Researcher: The target is a helicase associated domain-containing protein from Streptomyces, possibly just one domain of it.

Target sequence: MSHTITPSGSQTHRPSQWLPKTTPHWLSYNPLETTPDIEVHRTRLAAADEHTHRARVRIPGDAGFETNLGAARVYHELHGTLAAPRGATVLDIAIGQWLTNVRRPGGLGKDPARAQRRAAALTAIDPDWNPGTLGWTVDWQRHYTYLAQLLAEGARPATIVPGVTRHGEDIGRWLASQRRNWDRLNAEQQHRLAELGVKKAPRARKTAAKTATASGPRAGGEPFQKGLKALQQYVAREGRLPGRAVVERLPDGTEHRTGNQKARRDKLDPAQLSALAEAGVHWAAG

Starting minibinder: MRKAADALIELLIIMYKRGKLDFDQIIDKLASYFEKNYSKEEYEAFLAFLREYEEDLKEAFEKSDNPEKVLKNFIKNFYKKIE

This is the structural model for those sequences.
């Protein structure tokens, strides 16, 4: 007979477990082993912890930086940039304020070697994490990054009009401002925008005495924006997406078919799809 | 969003090993992440998935020599369930 001794902790009583043995294999606490001895397992963990601690001589104080760096990674995965607003949080970690602090002189610590390692860790996440060294603001970097994301998703610069948003930022309004104030940008800002296909706004040759008029159009032009507004109005009232035949009346008295957008999905650009997704249209998100 | 969930799990484990969080708090923060970053339907599916497996997850997490992998596998299988 086998001299194999049944592991004590895992074999001392029936699994509780009069329920069918339905625990999925992917929830096993030791997925590479079938029946680990819990007592041996705890001993191996204790030995591993001692071995790891001894082998990893560390400078005191890096645990706090590693926590904030972890939060920065989460933020970057969600937003594609470390150019966070000052008030930004991840798990109640004030990541926006922390990033502001590390950008200050001496913000990465007094020891030059440690500061260099910390800067390298931030750069590995986002090469543009400290835009002050590049000559522009964190706010500018954030909007530029969101513009680049919209374009990489297939939007054309001409469709990124005021009202086109990403992460709650009006990228279209920002872009119009950059184009209008082009000559205030430094050469590298102009270069980066030009690589995205952005051009300086044409001079307004009409007389300066022309009175102010209504705002310019938004993404997808006026017909798309009115259709989107009608869809949003219907969903706010009814709590569901409209059926195919629904016609919705806006406050200006115009009527719009709200259910026809899915049939034209292949004709919509990514900015229009993003706007529909924000309005609750699930097929536009994917 | 899968890379963001992996980064979040790595952060949660850092905080757990420092004694800043326990298992129940980790689950609360994961649920909050799904509430904020996924549709209402996907969030409700995550809560249903937790309801079904949370007890097994807790046992596996607390007994594992690699609780980070346990948590990542749990989330990976949730993603498979909602695809």
């Amino acid at each position: 007979m086998s001299h194999t001794i049944t592991p004590s902790g895992s074999q001392t009583h029936r699994p509780s477990q009069w329920l069918p043995k339905t625990t999925p294999h992917w929830l096993s606490y030791n997925p590479l082993e079938t029946t680990p001895d819990i007592e041996v397992h705890r001993t191996r963990l204790a030995a591993a912890d001692e071995h790891t601690h001894r082998a990893r001589v560390r400078i005191p104080g890096d645990a706090g930086f590693e926590t904030n760096l972890g939060a920065a990674r989460v933020y970057h995965e969600l937003h594609g940039t470390l150019a966070a607003p000052r008030g930004a949080t991840v798990l109640d970690i004030a990541i926006g304020q922390w990033l502001t602090n590390v950008r200050r002189p001496g913000g990465l610590g007094k020891d030059p070697a440690r500061a260099q390692r910390r800067a390298a860790a931030l750069t590995a996440i986002d090469p543009d994490w400290n835009p002050g060294t590049l000559g522009w603001t964190v706010d500018w970097q954030r909007h530029y990054t969101y513009l680049a994301q919209l374009l990489a998703e297939g939007a054309r610069p001409a469709t990124i009009v005021p009202g086109v948003t990403r992460h709650g930022e009006d990228i279209g309004r920002w872009l119009a401002s950059q184009r209008r104030n082009w000559d205030r940008l430094n050469a590298e800002q102009q270069h980066r925008l030009a690589e995205l296909g952005v051009k300086k706004a044409p001079r307004a040759r009409k007389t300066a005495a022309k009175t102010a008029t209504a705002s310019g159009p938004r993404a997808g032009g006026e017909p798309f924006q009115k259709g989107l507004k009608a869809l949003q109005q219907y969903v706010a009232r009814e709590g569901r997406l409209p059926g195919r035949a629904v016609v919705e009346r806006l406050p200006d008295g115009t009527e719009h078919r709200t259910g026809n957008q899915k049939a034209r999905r292949d004709k919509l650009d990514p900015a229009q799809l993003s706007a529909l997704a924000e309005a609750g249209v699930h097929w536009a998100a994917g | 969003m899968r890379k963001a969930a992996d980064a979040l799990i790595e952060l949660l484990i850092i905080m757990y090993k420092r004694g800043k969080l326990d298992f129940d708090q980790i689950i609360d923060k994961l649920a909050s992440y799904f509430e904020k970053n996924y549709s209402k339907e996907e969030y409700e599916a995550f809560l249903a998935f937790l309801r079904e497996y949370e007890e097994d997850l807790k046992e596996a997490f607390e007994k594992s020599d690699n609780p980070e992998k346990v948590l990542k596998n749990f989330i990976k299988n949730f993603y498979k369930k909602i695809e």

Modeller: Every structure and effect here is a computed prediction, with nothing measured in a laboratory.

Researcher: What does A4T/A7I/L11M/K63Y do to the binder? In helix 1, A4 touches target E77 and L78, A7 target R73 and V74, and L11 target T67, G70, A71, V74, L91 and I93. In helix 3, K63 meets target Y29.

Modeller: Predicted binding is far weaker, with no reliable placement of the binder. Larger or reshaped side chains may crowd helix 1's close fit, though no single mutation can be blamed.

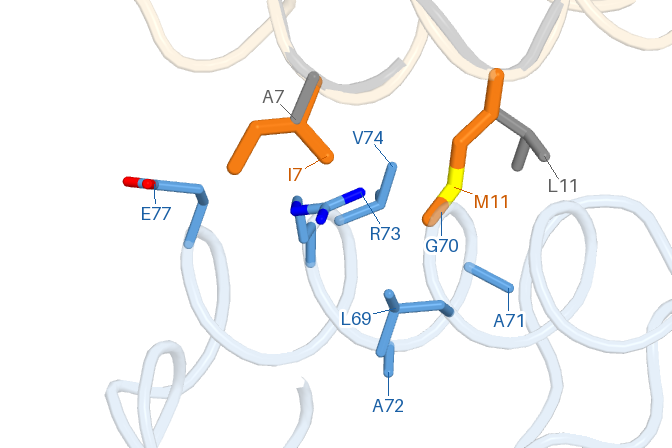
L11M and A7I overlaid on the earlier pose near target G70, A71, R73 and V74, with old side chains gray, new ones orange and target residues blue. These views use one predicted model apiece and draw its polar contacts as dashes; only those that persist from model to model count as bonds in the text.

Researcher: And K3R/Y33F? K3 rests against target E77, while Y33 in helix 2 grazes target L78.

Modeller: Predicted affinity is higher, making this the incumbent. In a shifted pose, R3 forms a salt bridge with E77, and F33 contacts target V74 and L78. Charge pairing could help, as could removing a hydroxyl beside nonpolar side chains.

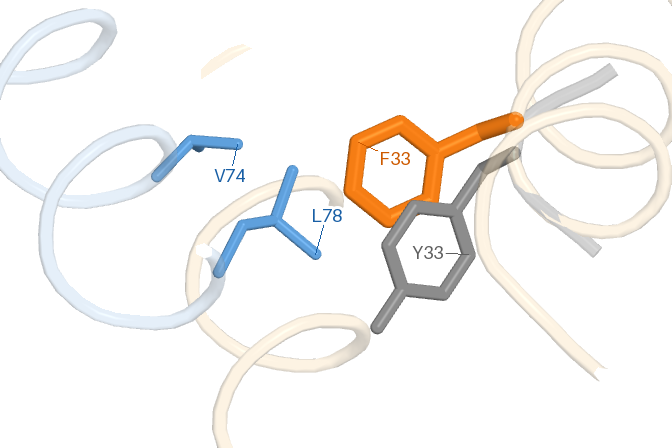
Y33F beside target V74 and L78.

Researcher: Next is K29R/R51N/E52K/Y53F. K29 touches target L91, and Y53 in helix 3 touches target P24, W26 and L27. R51 and E52 have no stable partners.

Modeller: Predicted binding is weaker. The binder sits differently, R29 keeping L91 but F53 losing its contacts, which may explain the drop.

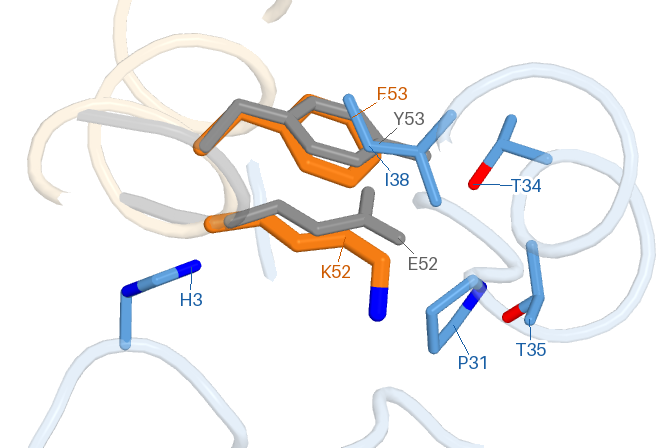
Y53F and E52K, with target P31, T34, T35 and I38.

Researcher: What about A7V/R51Q/Y53F/K69W? A7 lies against target R73 and V74, R51 and Y53 are as before, and K69 in helix 4 skims target P31.

Modeller: It is predicted to be very damaging, although V7 adds target E77 and W69 meets target Y29 and P31. F53 retains only target P24. Lost aromatic packing or crowding at position 7 could outweigh the gains.

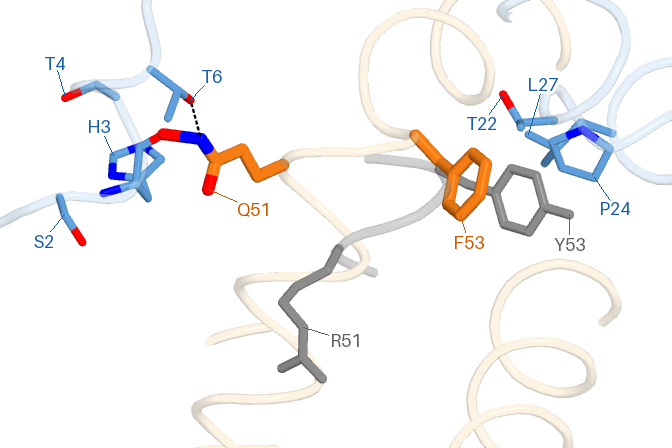
Y53F and R51Q, with target T22, P24 and L27.

Researcher: And L12E/I14L/Y53D/E59N? L12 contacts target L91, I14 target T67, and Y53 still target P24, W26 and L27. E59 has no partner.

Modeller: Predicted affinity falls. L14 adds target E66, but E12 hardly reaches L91 and D53 only brushes P24. Carboxylates probably suit these nonpolar surfaces poorly.

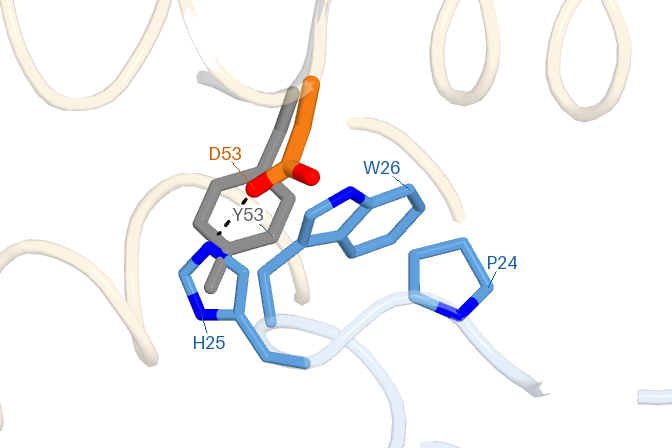
Y53D near target P24, H25 and W26.

Researcher: How does R18Q/D56E/K76R/N77K fare? R18 in helix 1 leans on target A63 and hydrogen-bonds to its backbone and to target T67. D56 touches target T23 and L27, N77 touches target W26, and K76 is free.

Modeller: Predicted binding is stronger, and this becomes the incumbent. Q18 keeps both hydrogen bonds, while E56, R76 and K77 make no lasting contact. The pose shifts, and binder R3 trades its salt bridge for packing against target E77. These contacts don't explain the gain.

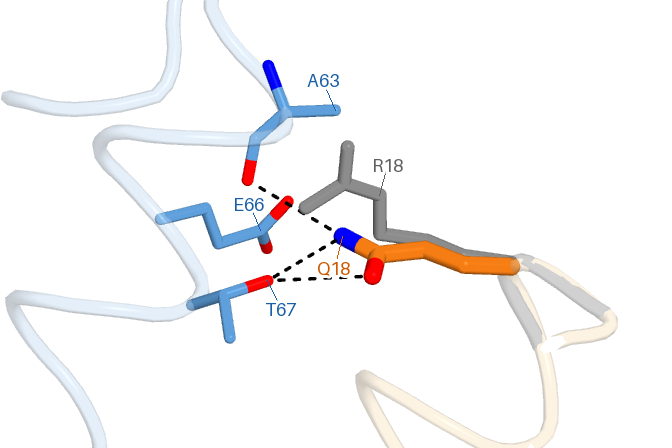
R18Q beside target A63, E66 and T67.

Researcher: What of M15F/E42R? M15 in helix 1 rests on target T67, and E42 has no partner.

Modeller: The pair is predicted to be damaging. F15 reaches T67 and target I93, but in a different pose. A rigid ring may fit less easily than flexible methionine.

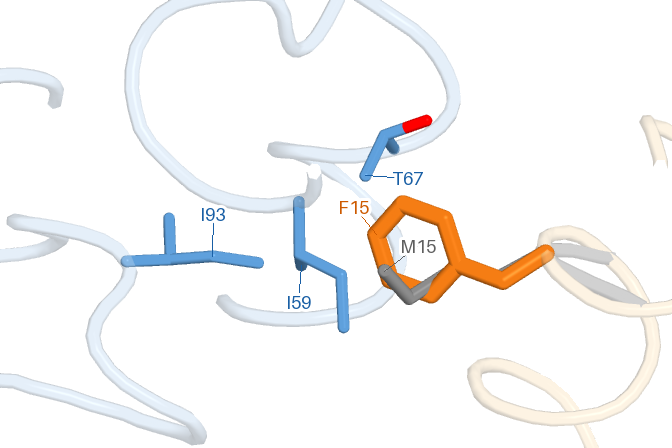
M15F with target I59, T67 and I93.

Researcher: And Q18E/E42Y/Y79W/E83N? Q18 bonds to target A63 and T67, and terminal E83 brushes target N30, P31 and L32. E42 and Y79 are unengaged.

Modeller: Predicted affinity is lower, although Y42 finds target L19 and P20 and binder R3 regains its salt bridge. E18 keeps only the bond to T67. Unlike glutamine or arginine, charged glutamate cannot donate a hydrogen bond to a backbone carbonyl, a plausible cost.

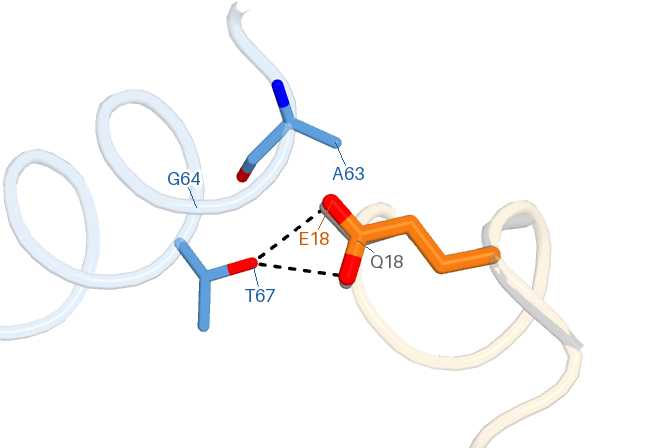
Q18E near target A63, G64 and T67.

Researcher: Next, R2K/R3P/E10L/R76N. Of these, only R3 has a steady partner, target E77.

Modeller: Predicted binding is much weaker. In an altered pose, P3 scarcely meets E77 and L10 only grazes target R73. Proline removes a long positive side chain beside an acid and may disturb the start of helix 1.

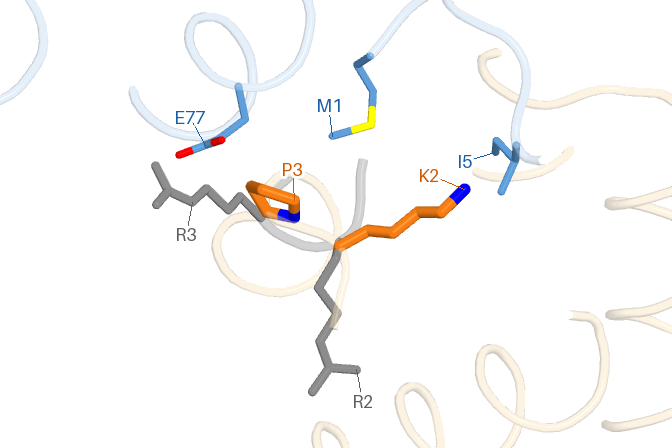
R3P and R2K, with target M1, I5 and E77.

Researcher: What about R2L/D6Q/A7E/Q18V? A7 touches target R73 and V74, Q18 bonds to target A63 and T67, and R2 and D6 are free.

Modeller: Predicted affinity drops sharply. The binder repositions, E7 lies close to the like charge of target E77, and V18 loses both hydrogen bonds. Repulsion and lost anchoring probably both contribute.

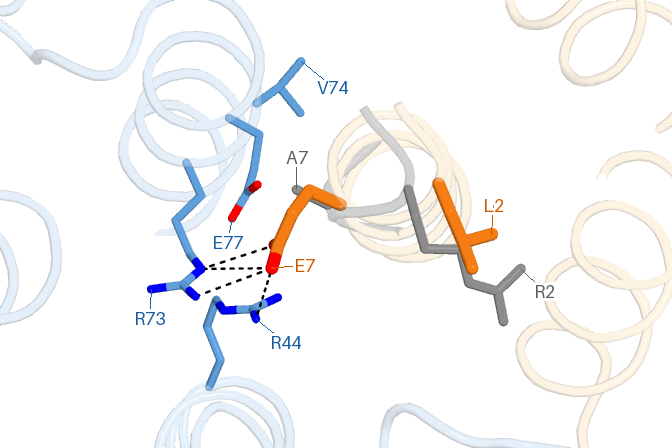
A7E and R2L, with target R73, V74 and E77.

Researcher: And D6E/K29S? D6 has no partner, while K29 in helix 2 contacts target L91.

Modeller: It is predicted to be tolerated, with about the same result, so the incumbent stays. The pose differs and S29 hardly touches L91, suggesting this contact is dispensable.

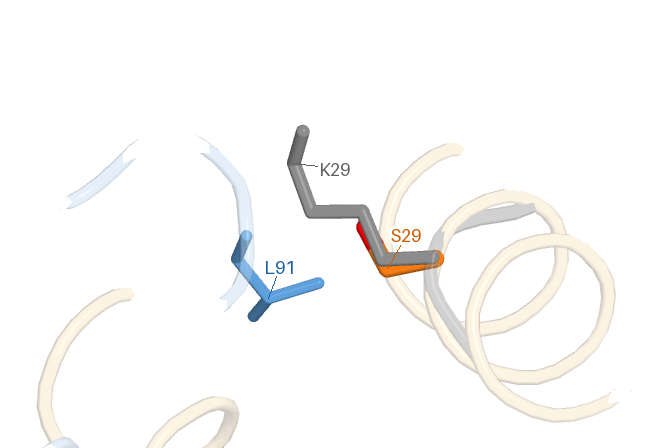
K29S beside target L91.

Researcher: How about I14E/Q18I? I14 now lies against target E66, and Q18 bonds to target A63 and T67.

Modeller: Predicted binding weakens. In a changed pose, E14 only skims E66 and T67, and I18 loses contact. Isoleucine's side chain cannot hydrogen-bond, and glutamate is probably unwelcome beside acidic E66.

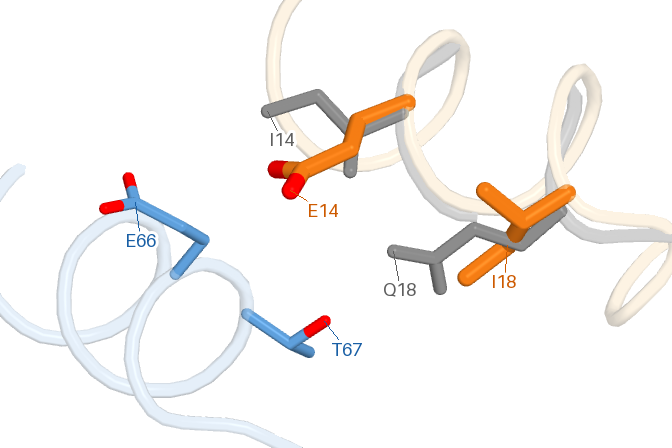
I14E and Q18I near target E66 and T67.

Researcher: And M1L/D6Q/I14Q/E68F? M1 touches target L78 and I14 target E66, while D6 and E68 lack partners.

Modeller: This is predicted to be severely damaging. The binder sits differently and L1 loses L78, yet Q14 hydrogen-bonds to E66's backbone and target T67. The contacts don't readily explain so large a loss.

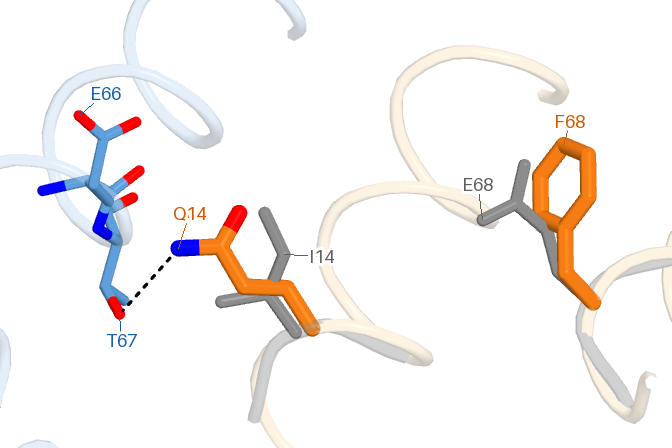
I14Q and E68F, with target E66 and T67.

Researcher: What does A4L/L11N/N37M/E83M do? A4 meets target E77 and L78, and L11 nestles among target T67, G70, A71, V74, L91 and I93. N37 in helix 2 touches target L78, and E83 brushes target N30, P31 and L32.

Modeller: Predicted affinity is far lower, and no dependable pose emerges. Polar asparagine probably suits L11's largely hydrophobic pocket badly, and leucine may overcrowd position 4. The first mutant also changed both positions, so their effects remain entangled.

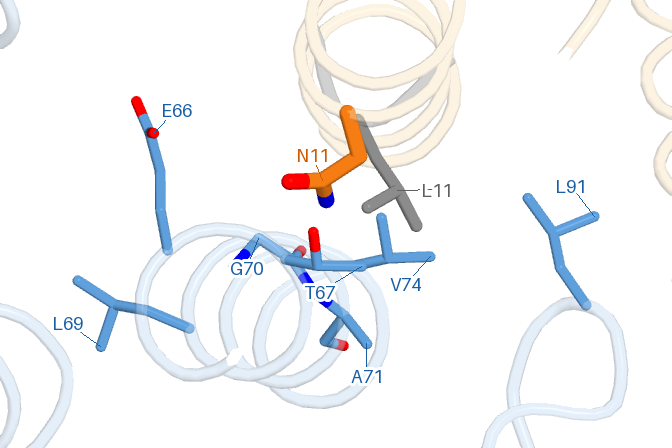
L11N overlaid on the earlier pose among target T67, G70, A71, V74 and L91.

Researcher: And F33P/Y38R? F33 rests against target L78, and Y38, in a loop, has no partner.

Modeller: Predicted binding is greatly weakened. In a different pose, P33 meets target Y29 and R38 target H25. Proline likely disrupts helix 2, besides removing the ring that covered L78.

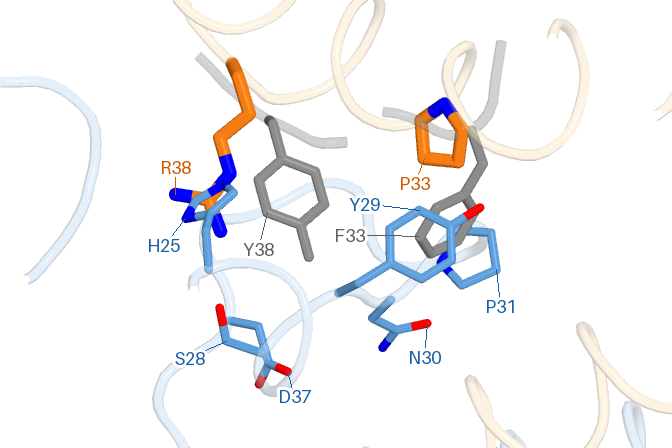
Y38R and F33P, with target H25 and Y29.

Researcher: What about D6E/K29H/N37Y/R76K? K29 touches target L91 and N37 target L78, while D6 and R76 are free.

Modeller: Predicted affinity is essentially unchanged, and the incumbent stands. H29 and Y37 keep those partners in a different pose, so these positions appear permissive.

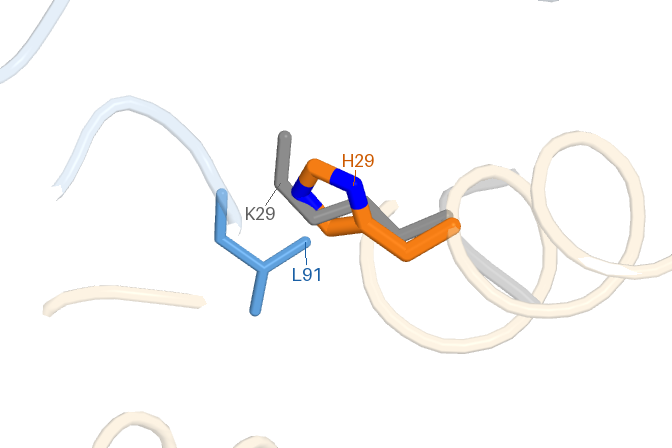
K29H beside target L91.

Researcher: Which design is best overall?

Modeller: The incumbent, carrying K3R/Y33F and R18Q/D56E/K76R/N77K. Its predicted binding is far stronger than the start's, with a confidently modelled interface.

Final sequence: MRRAADALIELLIIMYKQGKLDFDQIIDKLASFFEKNYSKEEYEAFLAFLREYEEELKEAFEKSDNPEKVLKNFIRKFYKKIE

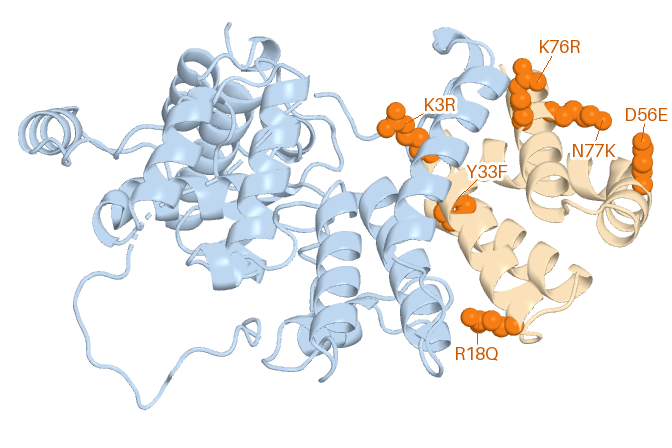
The final complex, target pale blue and binder pale orange, with side chains differing from the start as orange spheres.

Researcher: So what does this target want from a binder?

Modeller: The predictions favor a helix laid along target A63 to L78, also covering target L91 and I93. Binder L11 fills the central hydrophobic pocket, flanked by nonpolar L8, L12, I14 and M15, with small alanines at 4 and 7. At one end, position 18 seems to need a hydrogen-bond donor such as glutamine for target A63 and T67. At the other, R3 meets target E77, while M1, F33 and N37 cover target L78. Binder positions 6, 29, 37 and 76 accept some variation, and the starting contacts from helices 3 and 4 drop out of the final interface.

The predictions disfavor acids at binder positions 7, 12, 14 and 18, extra bulk at 4, 7 and 15, replacing L11, nonpolar residues at 18, and proline in the contacting helices. Since mutations always came in groups, these preferences are inferences.